Mutating an antibody Fv against a polyhydroxyalkanoic acid system protein

The starting design was an antibody Fv that sat mainly against the strands of its target, a polyhydroxyalkanoic acid system protein from Gammaproteobacteria. The structures and binding effects described here may be plausible, but all were computed and none measured.

Target: MFLATINIQRSHQLPLDEIKQKAEQLAQNLTQRIGGRYRWQGDTVHYTYTGVKARIDCGESDILIDINLSFLASVFRGTIEEEVRETLDKHLT

Starting design: VH: QVQLQQSGTELKKPGASVKISCKATGYSVYDNFMEWIKQRPGHGLEWIGEILPSFDYTNYNENFKGKATFTANTSSNTVYMQLSSLTSEDSAVYYCARLRLEEIHLYWGQGTLVTVSA VL: DIVMTQSQKFMSTSVGDRVSVTCKASQNINSLLAWYQEKPGQSPKTLIYSASNRVSGVPDRFTGSASGTDFTLTITNVQSEDLAEYFCQQLYSYPLTFGGGTKLEIK

Co-folded model of the target and the binder:
Amino acid sequence: MFLATINIQRSHQLPLDEIKQKAEQLAQNLTQRIGGRYRWQGDTVHYTYTGVKARIDCGESDILIDINLSFLASVFRGTIEEEVRETLDKHLT
Amino acid sequence: QVQLQQSGTELKKPGASVKISCKATGYSVYDNFMEWIKQRPGHGLEWIGEILPSFDYTNYNENFKGKATFTANTSSNTVYMQLSSLTSEDSAVYYCARLRLEEIHLYWGQGTLVTVSA
Amino acid sequence: DIVMTQSQKFMSTSVGDRVSVTCKASQNINSLLAWYQEKPGQSPKTLIYSASNRVSGVPDRFTGSASGTDFTLTITNVQSEDLAEYFCQQLYSYPLTFGGGTKLEIK
């Protein structure tokens, strides 16, 4: 079995501290919907759950989201992608 | 039942290296973080870093970069920490601890005493 | 780095009493804090995670609470077996730092 990858990039015009607030909200929403935990490192959030590892890089003009899924966690692909895109659409358009 | 069994006490000379093992039973190390923690009398607890074998992921406290290296052997369900270039400041009890991805709390090994003396 | 401060290094109490161990974070940690108990000659055990959630099997006389960056472990009806050192740890931001510890003595 093999890993699936989700890569999402969006531009934004928010101050860095505001995009970080949105990134934290995204990580919290993922935790609430499917479980797991998140940790900050600089301007990056690391989210993990069984078979899921996501990285949310907050930049001054963009946000980069890289999600790696094990084959067993692929059932969460739709939910994770939906939450990420909904959160980004809500806060970055 | 979950158990973490660490390797035994180590007596080392300055400049040597040591490799501490942490063998897990009752769960797989593959999809769980293993935390490493240093305890010196009078200096409290320091987080050394963590390893998640499934994603080949490590994160080290900046104070231990170059000092500590984590590896795993998933076929033996064992995680290792190597400490290099030992000094007297490395004399401590070292713990491995499991951090479940689904729960946010540690389960601790029994500790490994490392003593560094000339 | 987030500094976790346990201002009381030692505390003394009697069986049956109520005691509170405090921990202050140097910044917001979104209540991502654990409490550990280290009894003499034993490795640490987790009592509380996420500031207020008791680990299964921990007696209900142990309670965790938070107000902003101030965190409290409260032990009611203290028992002689509660003789231990108590540590907090934040799990919000790397590095995952610990408080300095509080040694609880039972008279």

Binder residues carry H: (heavy) or L: (light), and target residues have no prefix. Numbering is sequential along each chain and follows no antibody scheme.

In CDR-L3, L:Tyr92 and L:Tyr94 formed backbone-to-backbone hydrogen bonds with Trp40. Arg37 made a salt bridge with H:Glu50 and lay against H:Phe33 and H:Leu99, while H:Phe55 of CDR-H2 covered the patch around Gly51 and Lys53. This design was the first baseline.

1. The first step put methionine in place of H:Glu102, which had no steady target contact, and arginine in place of L:Tyr92, which hydrogen-bonded to Glu24 and Trp40 and lay against Tyr38. The pair was predicted to destabilize the complex greatly, and no reliable pose emerged. Losing the well-connected tyrosine seemed the likelier cause, though neither mutation was isolated.

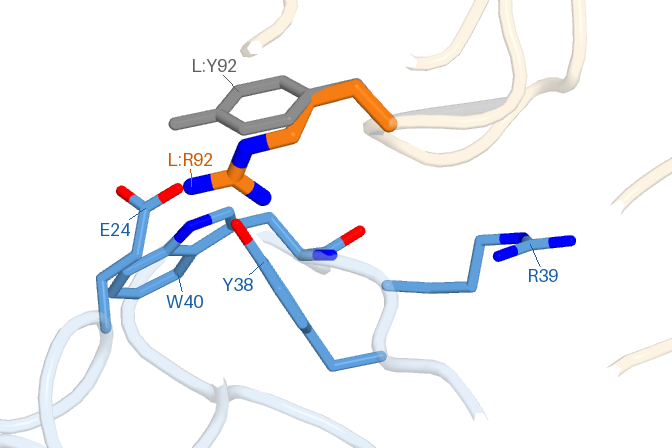
Arginine in place of L:Tyr92, overlaid on the baseline pose near Glu24, Tyr38 and Trp40, with the old side chain gray, the new one orange and target residues blue. Here and below, any dashes link polar atoms that lie close in one sampled model; the text counts only contacts that most of the models share.

2. Isoleucine went in place of H:Leu52, which grazed Lys53, and tyrosine in place of H:Phe55, which covered Gly51, Val52, Lys53 and Asn68. A large destabilization was predicted. The binder could not be placed with confidence, leaving it unclear whether the altered branching or the added hydroxyl was responsible.

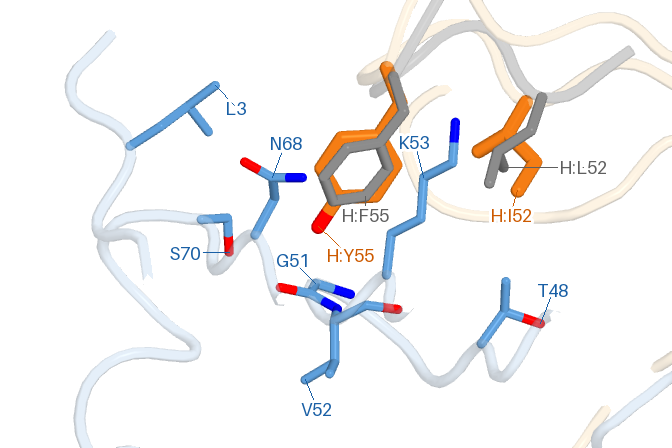
Tyrosine in place of H:Phe55 and isoleucine in place of H:Leu52, near Gly51, Val52, Lys53 and Asn68.

3. Glycine was tried in place of L:Asn30, a CDR-L1 residue hydrogen-bonded to Tyr38. This mutation alone was predicted to destabilize the complex severely, and gave no dependable pose. Glycine removes the amide and loosens the backbone, either of which may have unsettled the loop.

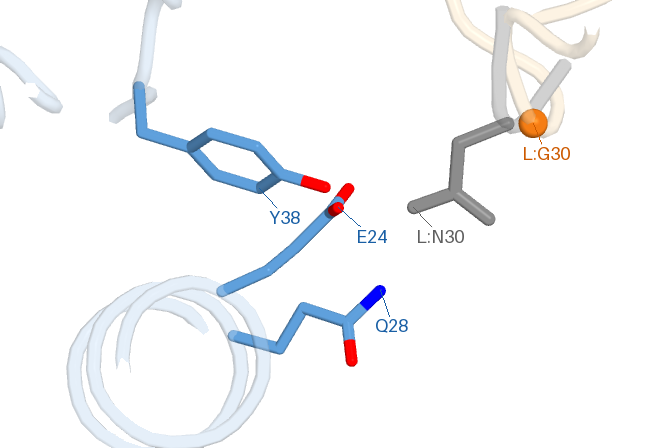
Glycine in place of L:Asn30, overlaid on the baseline pose near Glu24, Gln28 and Tyr38.

4. The same partner of Tyr38 was changed again, with aspartate in place of L:Asn30. The prediction was a much less stable complex with an uncertain pose. Aspartate keeps asparagine's shape but lacks its side-chain hydrogen-bond donor, and its charge may have been repelled by nearby Glu24.

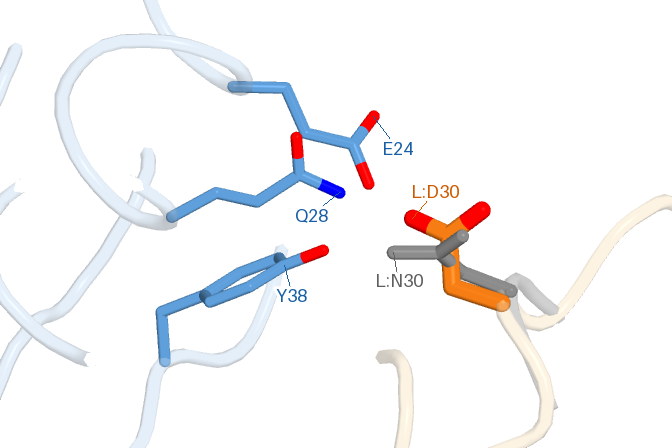
Aspartate in place of L:Asn30, overlaid on the baseline pose near Glu24, Gln28 and Tyr38.

5. In CDR-H3, asparagine went in place of H:Leu101, which rested on Tyr49, and aspartate in place of H:Glu102, which had no lasting contact. Together they were predicted to stabilize the complex greatly, and both entered the baseline. Each new residue lay against Tyr49. Elsewhere, Arg39 gained a salt bridge with H:Glu50 and contact with L:Leu96, but lost its hydrogen bond to the L:Leu91 backbone. Short polar side chains may have fitted this strand end better, though their contributions could not be separated.

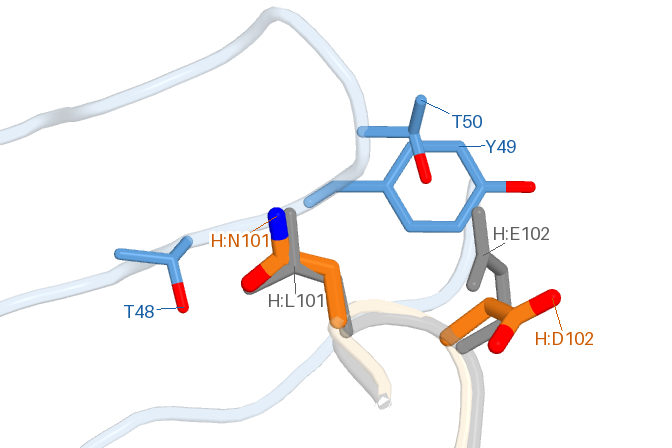
Asparagine in place of H:Leu101 and aspartate in place of H:Glu102, beside Thr48, Tyr49 and Thr50.

6. Arginine was put in place of H:Phe55, the ring over Gly51, Val52, Lys53 and Asn68. This was predicted to destabilize the complex strongly. Arginine only brushed the patch, and new hydrogen bonds from H:Asp31 to the Gly51 backbone and from H:Asn101 to Thr50 did not compensate. The site probably preferred a flat ring to a flexible cation beside Lys53.

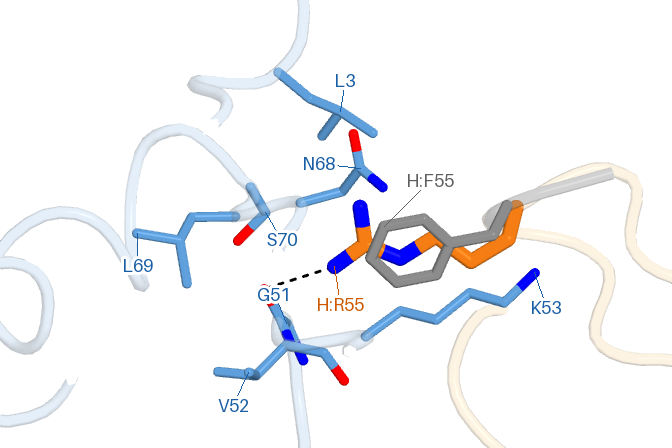
Arginine in place of H:Phe55, near Leu3, Gly51, Lys53 and Asn68.

7. This step combined tyrosine in place of H:Phe55, on the Gly51 patch, with glycine in place of L:Asn30, the partner of Tyr38. Predicted stability fell sharply. Tyrosine kept most of the packing and hydrogen-bonded to the backbone of Gly51 and Val52, whereas glycine made no steady contact. Step 3 suggested that glycine could account for the loss, so tyrosine's own effect remained unknown.

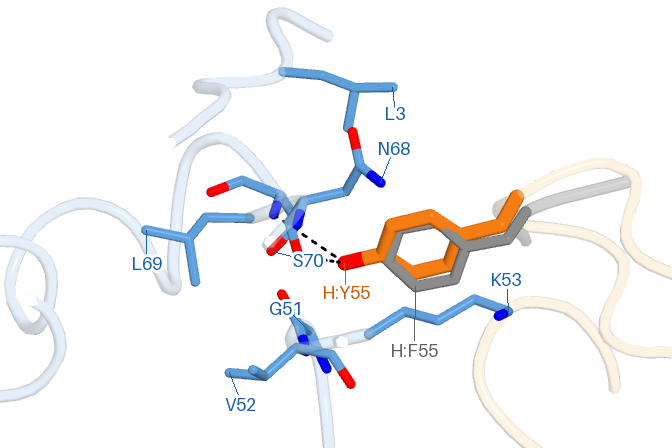
Tyrosine in place of H:Phe55, near Gly51, Val52, Lys53 and Asn68.

8. Isoleucine went in place of L:Tyr92, which engaged Glu24, Tyr38 and Trp40. The complex was predicted to be greatly destabilized. Isoleucine retained the backbone pairing and packing with Trp40, but lost Glu24, Tyr38 and the other hydrogen bond to Trp40. Backbone pairing apparently needed support from a longer side chain with a polar tip.

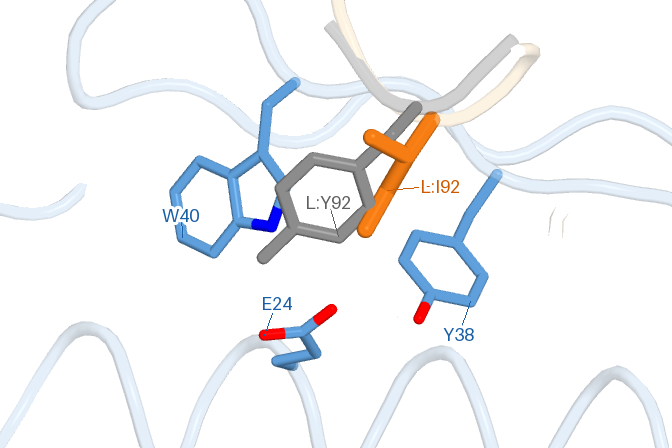
Isoleucine in place of L:Tyr92, with Glu24, Tyr38 and Trp40.

9. Serine was tried in place of L:Tyr94, which lay against Arg39, Gln41 and His46. The mutation was predicted to destabilize the complex. The backbone bond with Trp40 survived and H:Asp31 gained one to the Gly51 backbone, but the ring's packing disappeared. Serine was probably too small to cover this surface.

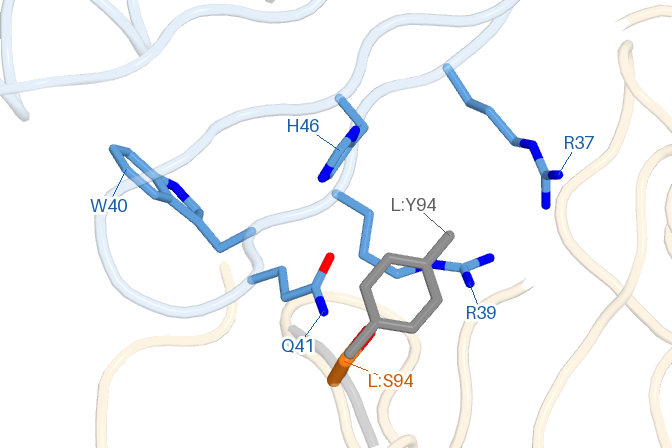
Serine in place of L:Tyr94, with Arg39, Trp40, Gln41 and His46.

10. Aspartate went in place of L:Asn30 and tyrosine in place of L:Leu32, both of which contacted Tyr38. A large predicted destabilization followed. The binder adopted a different pose, with the aspartate grazing Met1 and the tyrosine against Ser70. Added charge or bulk may have displaced CDR-L1, and aspartate alone had already fared poorly.

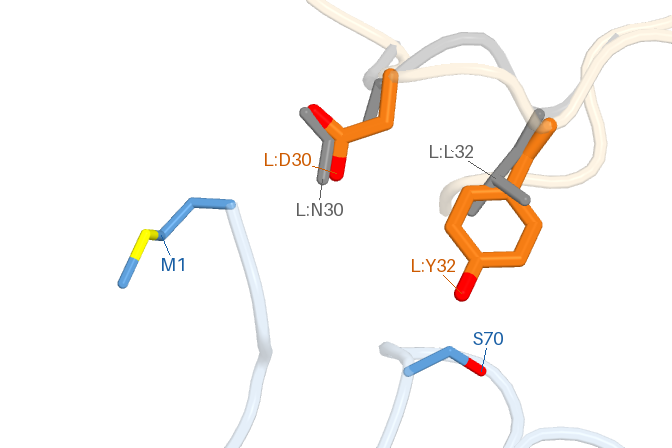
Aspartate in place of L:Asn30 and tyrosine in place of L:Leu32, near Met1 and Ser70, with the old binder overlaid on the new pose.

11. Arginine was put in place of L:Leu96, which touched Arg39. It was predicted to destabilize the complex severely. No trustworthy pose was obtained, but a positive charge facing Arg37 and Arg39 was a likely source of repulsion.

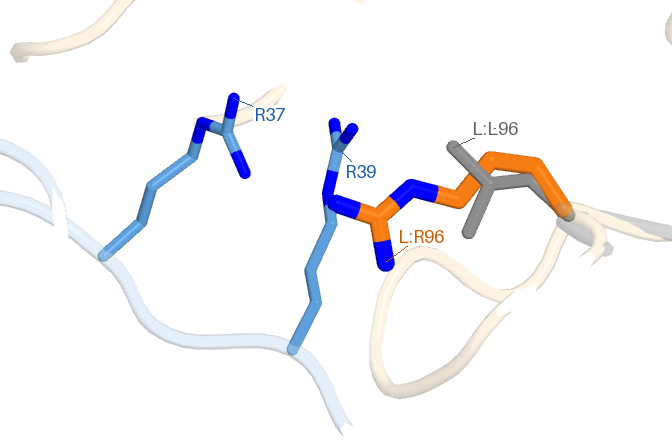
Arginine in place of L:Leu96, overlaid on the baseline pose near Arg37 and Arg39.

12. Methionine went in place of H:Tyr57, which leaned on Lys53. This was predicted to stabilize the complex and joined the baseline. Methionine settled against Thr48 instead, L:Ser93 gained contact with Trp40, and H:Asn59 lost its hydrogen bond to Gln41. A flexible nonpolar chain may have followed the strand surface better than the rigid ring.

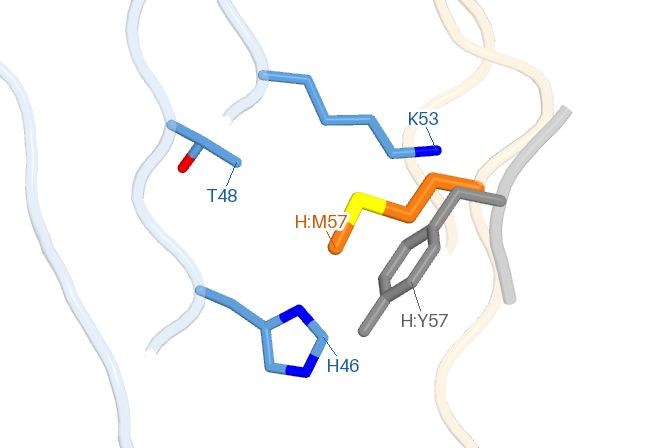
Methionine in place of H:Tyr57, with His46, Thr48 and Lys53.

13. Leucine was tried in place of L:Tyr92, still in contact with Glu24, Tyr38 and Trp40. The prediction was a less stable complex. Leucine kept the backbone pairing and lay against both aromatic residues, but lost tyrosine's other hydrogen bonds. The H:Glu50 bridge to Arg39 and the L:Ser93 contact with Trp40 also went. As with isoleucine, nonpolar packing seemed an incomplete substitute.

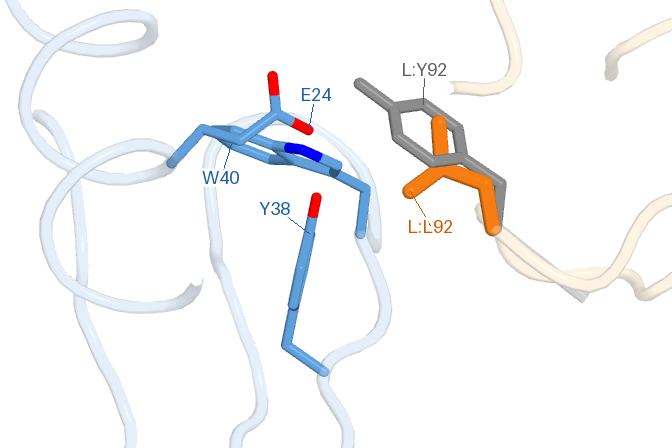
Leucine in place of L:Tyr92, with Glu24, Tyr38 and Trp40.

14. Alanine went in place of H:Ser54, which grazed Met1, and proline in place of L:Leu91, which lightly touched Tyr38 and Arg39. The pair was predicted to destabilize the complex greatly. Alanine had no steady contact, and L:Ser93 no longer rested on Trp40. Yet Arg39 gained a hydrogen bond with the proline backbone and a salt bridge with H:Glu35, and H:Phe55 reached Phe2. The contacts did not explain so large a loss.

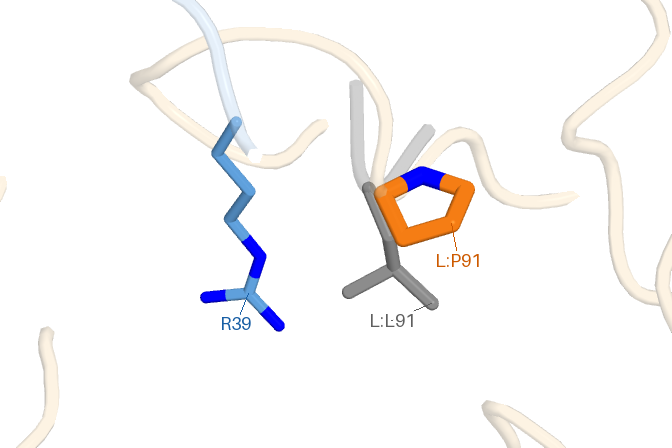
Proline in place of L:Leu91, beside Arg39.

15. This step put tryptophan in place of H:Glu50, then bridged to Arg39, and phenylalanine in place of L:Leu32, then just touching Tyr38. Strong destabilization was predicted, and the pose was unresolved. Removing an acid near the target's arginines was a plausible cause, as was crowding by either new ring.

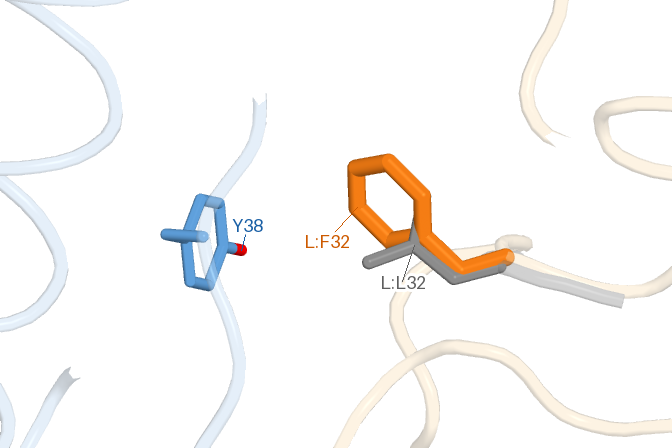
Phenylalanine in place of L:Leu32, overlaid on the baseline pose beside Tyr38.

16. Tryptophan went in place of H:Phe55, which covered Leu3, Gly51, Val52, Lys53 and Asn68, and serine in place of H:Leu99, which lay against Arg37. The combination was predicted to stabilize the complex and became the baseline. Tryptophan extended the patch to Leu69, and H:Asn101 regained contact with Tyr49. Arg37 hydrogen-bonded to the serine and formed salt bridges with H:Glu35 and H:Glu50, while Arg39 lost its contacts with H:Glu50 and L:Leu96. The broader ring, a more polar pocket for Arg37, or both may have helped.

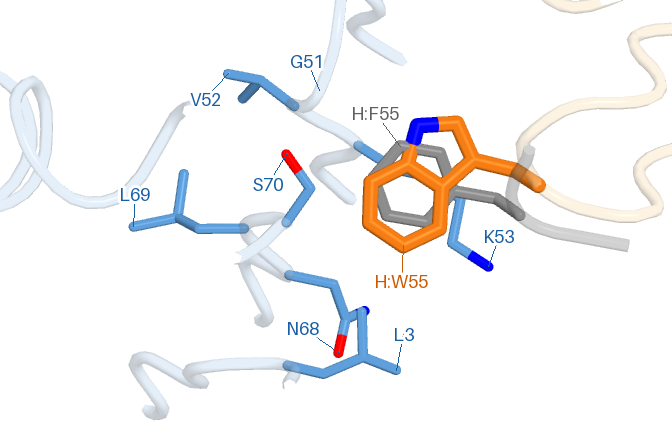
Tryptophan in place of H:Phe55, with Leu3, Gly51, Lys53, Asn68 and Leu69.

17. Valine went in place of L:Leu32, which rested on Tyr38, and tryptophan in place of L:Tyr92, which hydrogen-bonded to Glu24 and Trp40. These mutations were predicted to destabilize the complex greatly. Tryptophan kept most of tyrosine's contacts but bonded to Trp40 only through the backbone. Valine made no steady contact, and L:Asn30 lost its bond to Tyr38. A loosened hold on Tyr38 may have mattered, though neither mutation was tested alone.

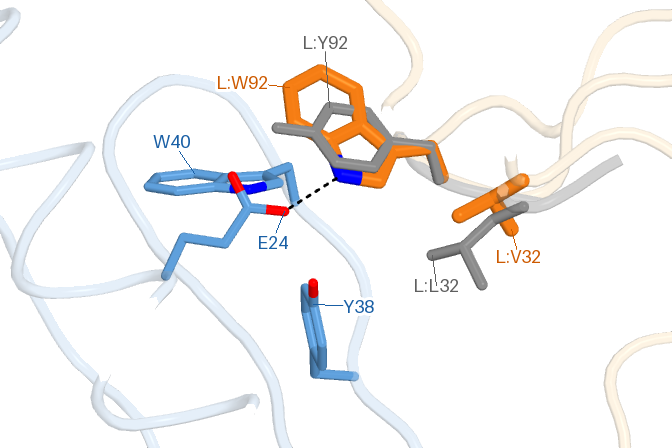
Tryptophan in place of L:Tyr92 and valine in place of L:Leu32, with Glu24, Tyr38 and Trp40.

The best design was the baseline from step 16, carrying H:Trp55, H:Met57, H:Ser99, H:Asn101 and H:Asp102 with an unchanged light chain. It was predicted to form a much more stable complex than the starting design, and its interface was modelled with confidence.

Final design: VH: QVQLQQSGTELKKPGASVKISCKATGYSVYDNFMEWIKQRPGHGLEWIGEILPSWDMTNYNENFKGKATFTANTSSNTVYMQLSSLTSEDSAVYYCARSRNDEIHLYWGQGTLVTVSA VL: DIVMTQSQKFMSTSVGDRVSVTCKASQNINSLLAWYQEKPGQSPKTLIYSASNRVSGVPDRFTGSASGTDFTLTITNVQSEDLAEYFCQQLYSYPLTFGGGTKLEIK

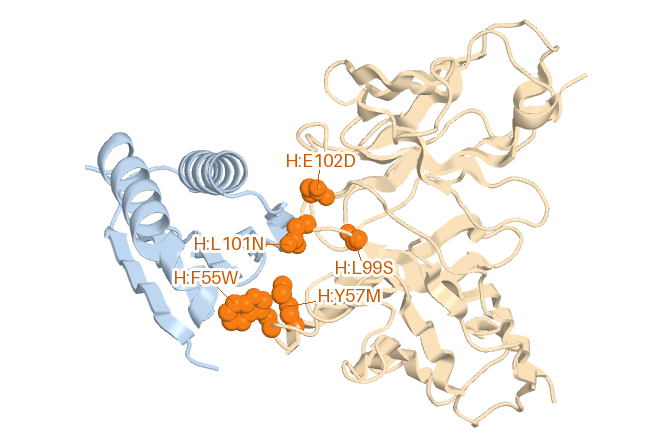
The whole final complex, with the target pale blue, the binder pale orange and side chains that differ from the start as orange spheres.

Against this target, the predictions favored a light chain that paired its CDR-L3 backbone with Trp40 and supported that pairing with side chains. These were tyrosine at L:92 to reach Glu24, a ring at L:94 over Arg39 and Gln41, and a neutral amide at L:30 bonded to Glu24 and Tyr38. On the heavy chain they favored an aromatic residue at H:55 over the Gly51 patch and methionine at H:57 against Thr48. The best design also surrounded Arg37 with H:Phe33, the acids H:Glu35 and H:Glu50, and the small hydroxyl side chain of H:Ser99, and had short polar residues at H:101 and H:102 near Tyr49. Those three CDR-H3 changes and H:Trp55 were supported only by paired mutations.

The predictions disfavored arginine at H:55 or L:96, near the target's own positive charges, as well as glycine or aspartate at L:30 and smaller side chains in place of the CDR-L3 tyrosines. Every variant that replaced L:Leu32 or H:Glu50 also fared poorly, though each carried a second mutation.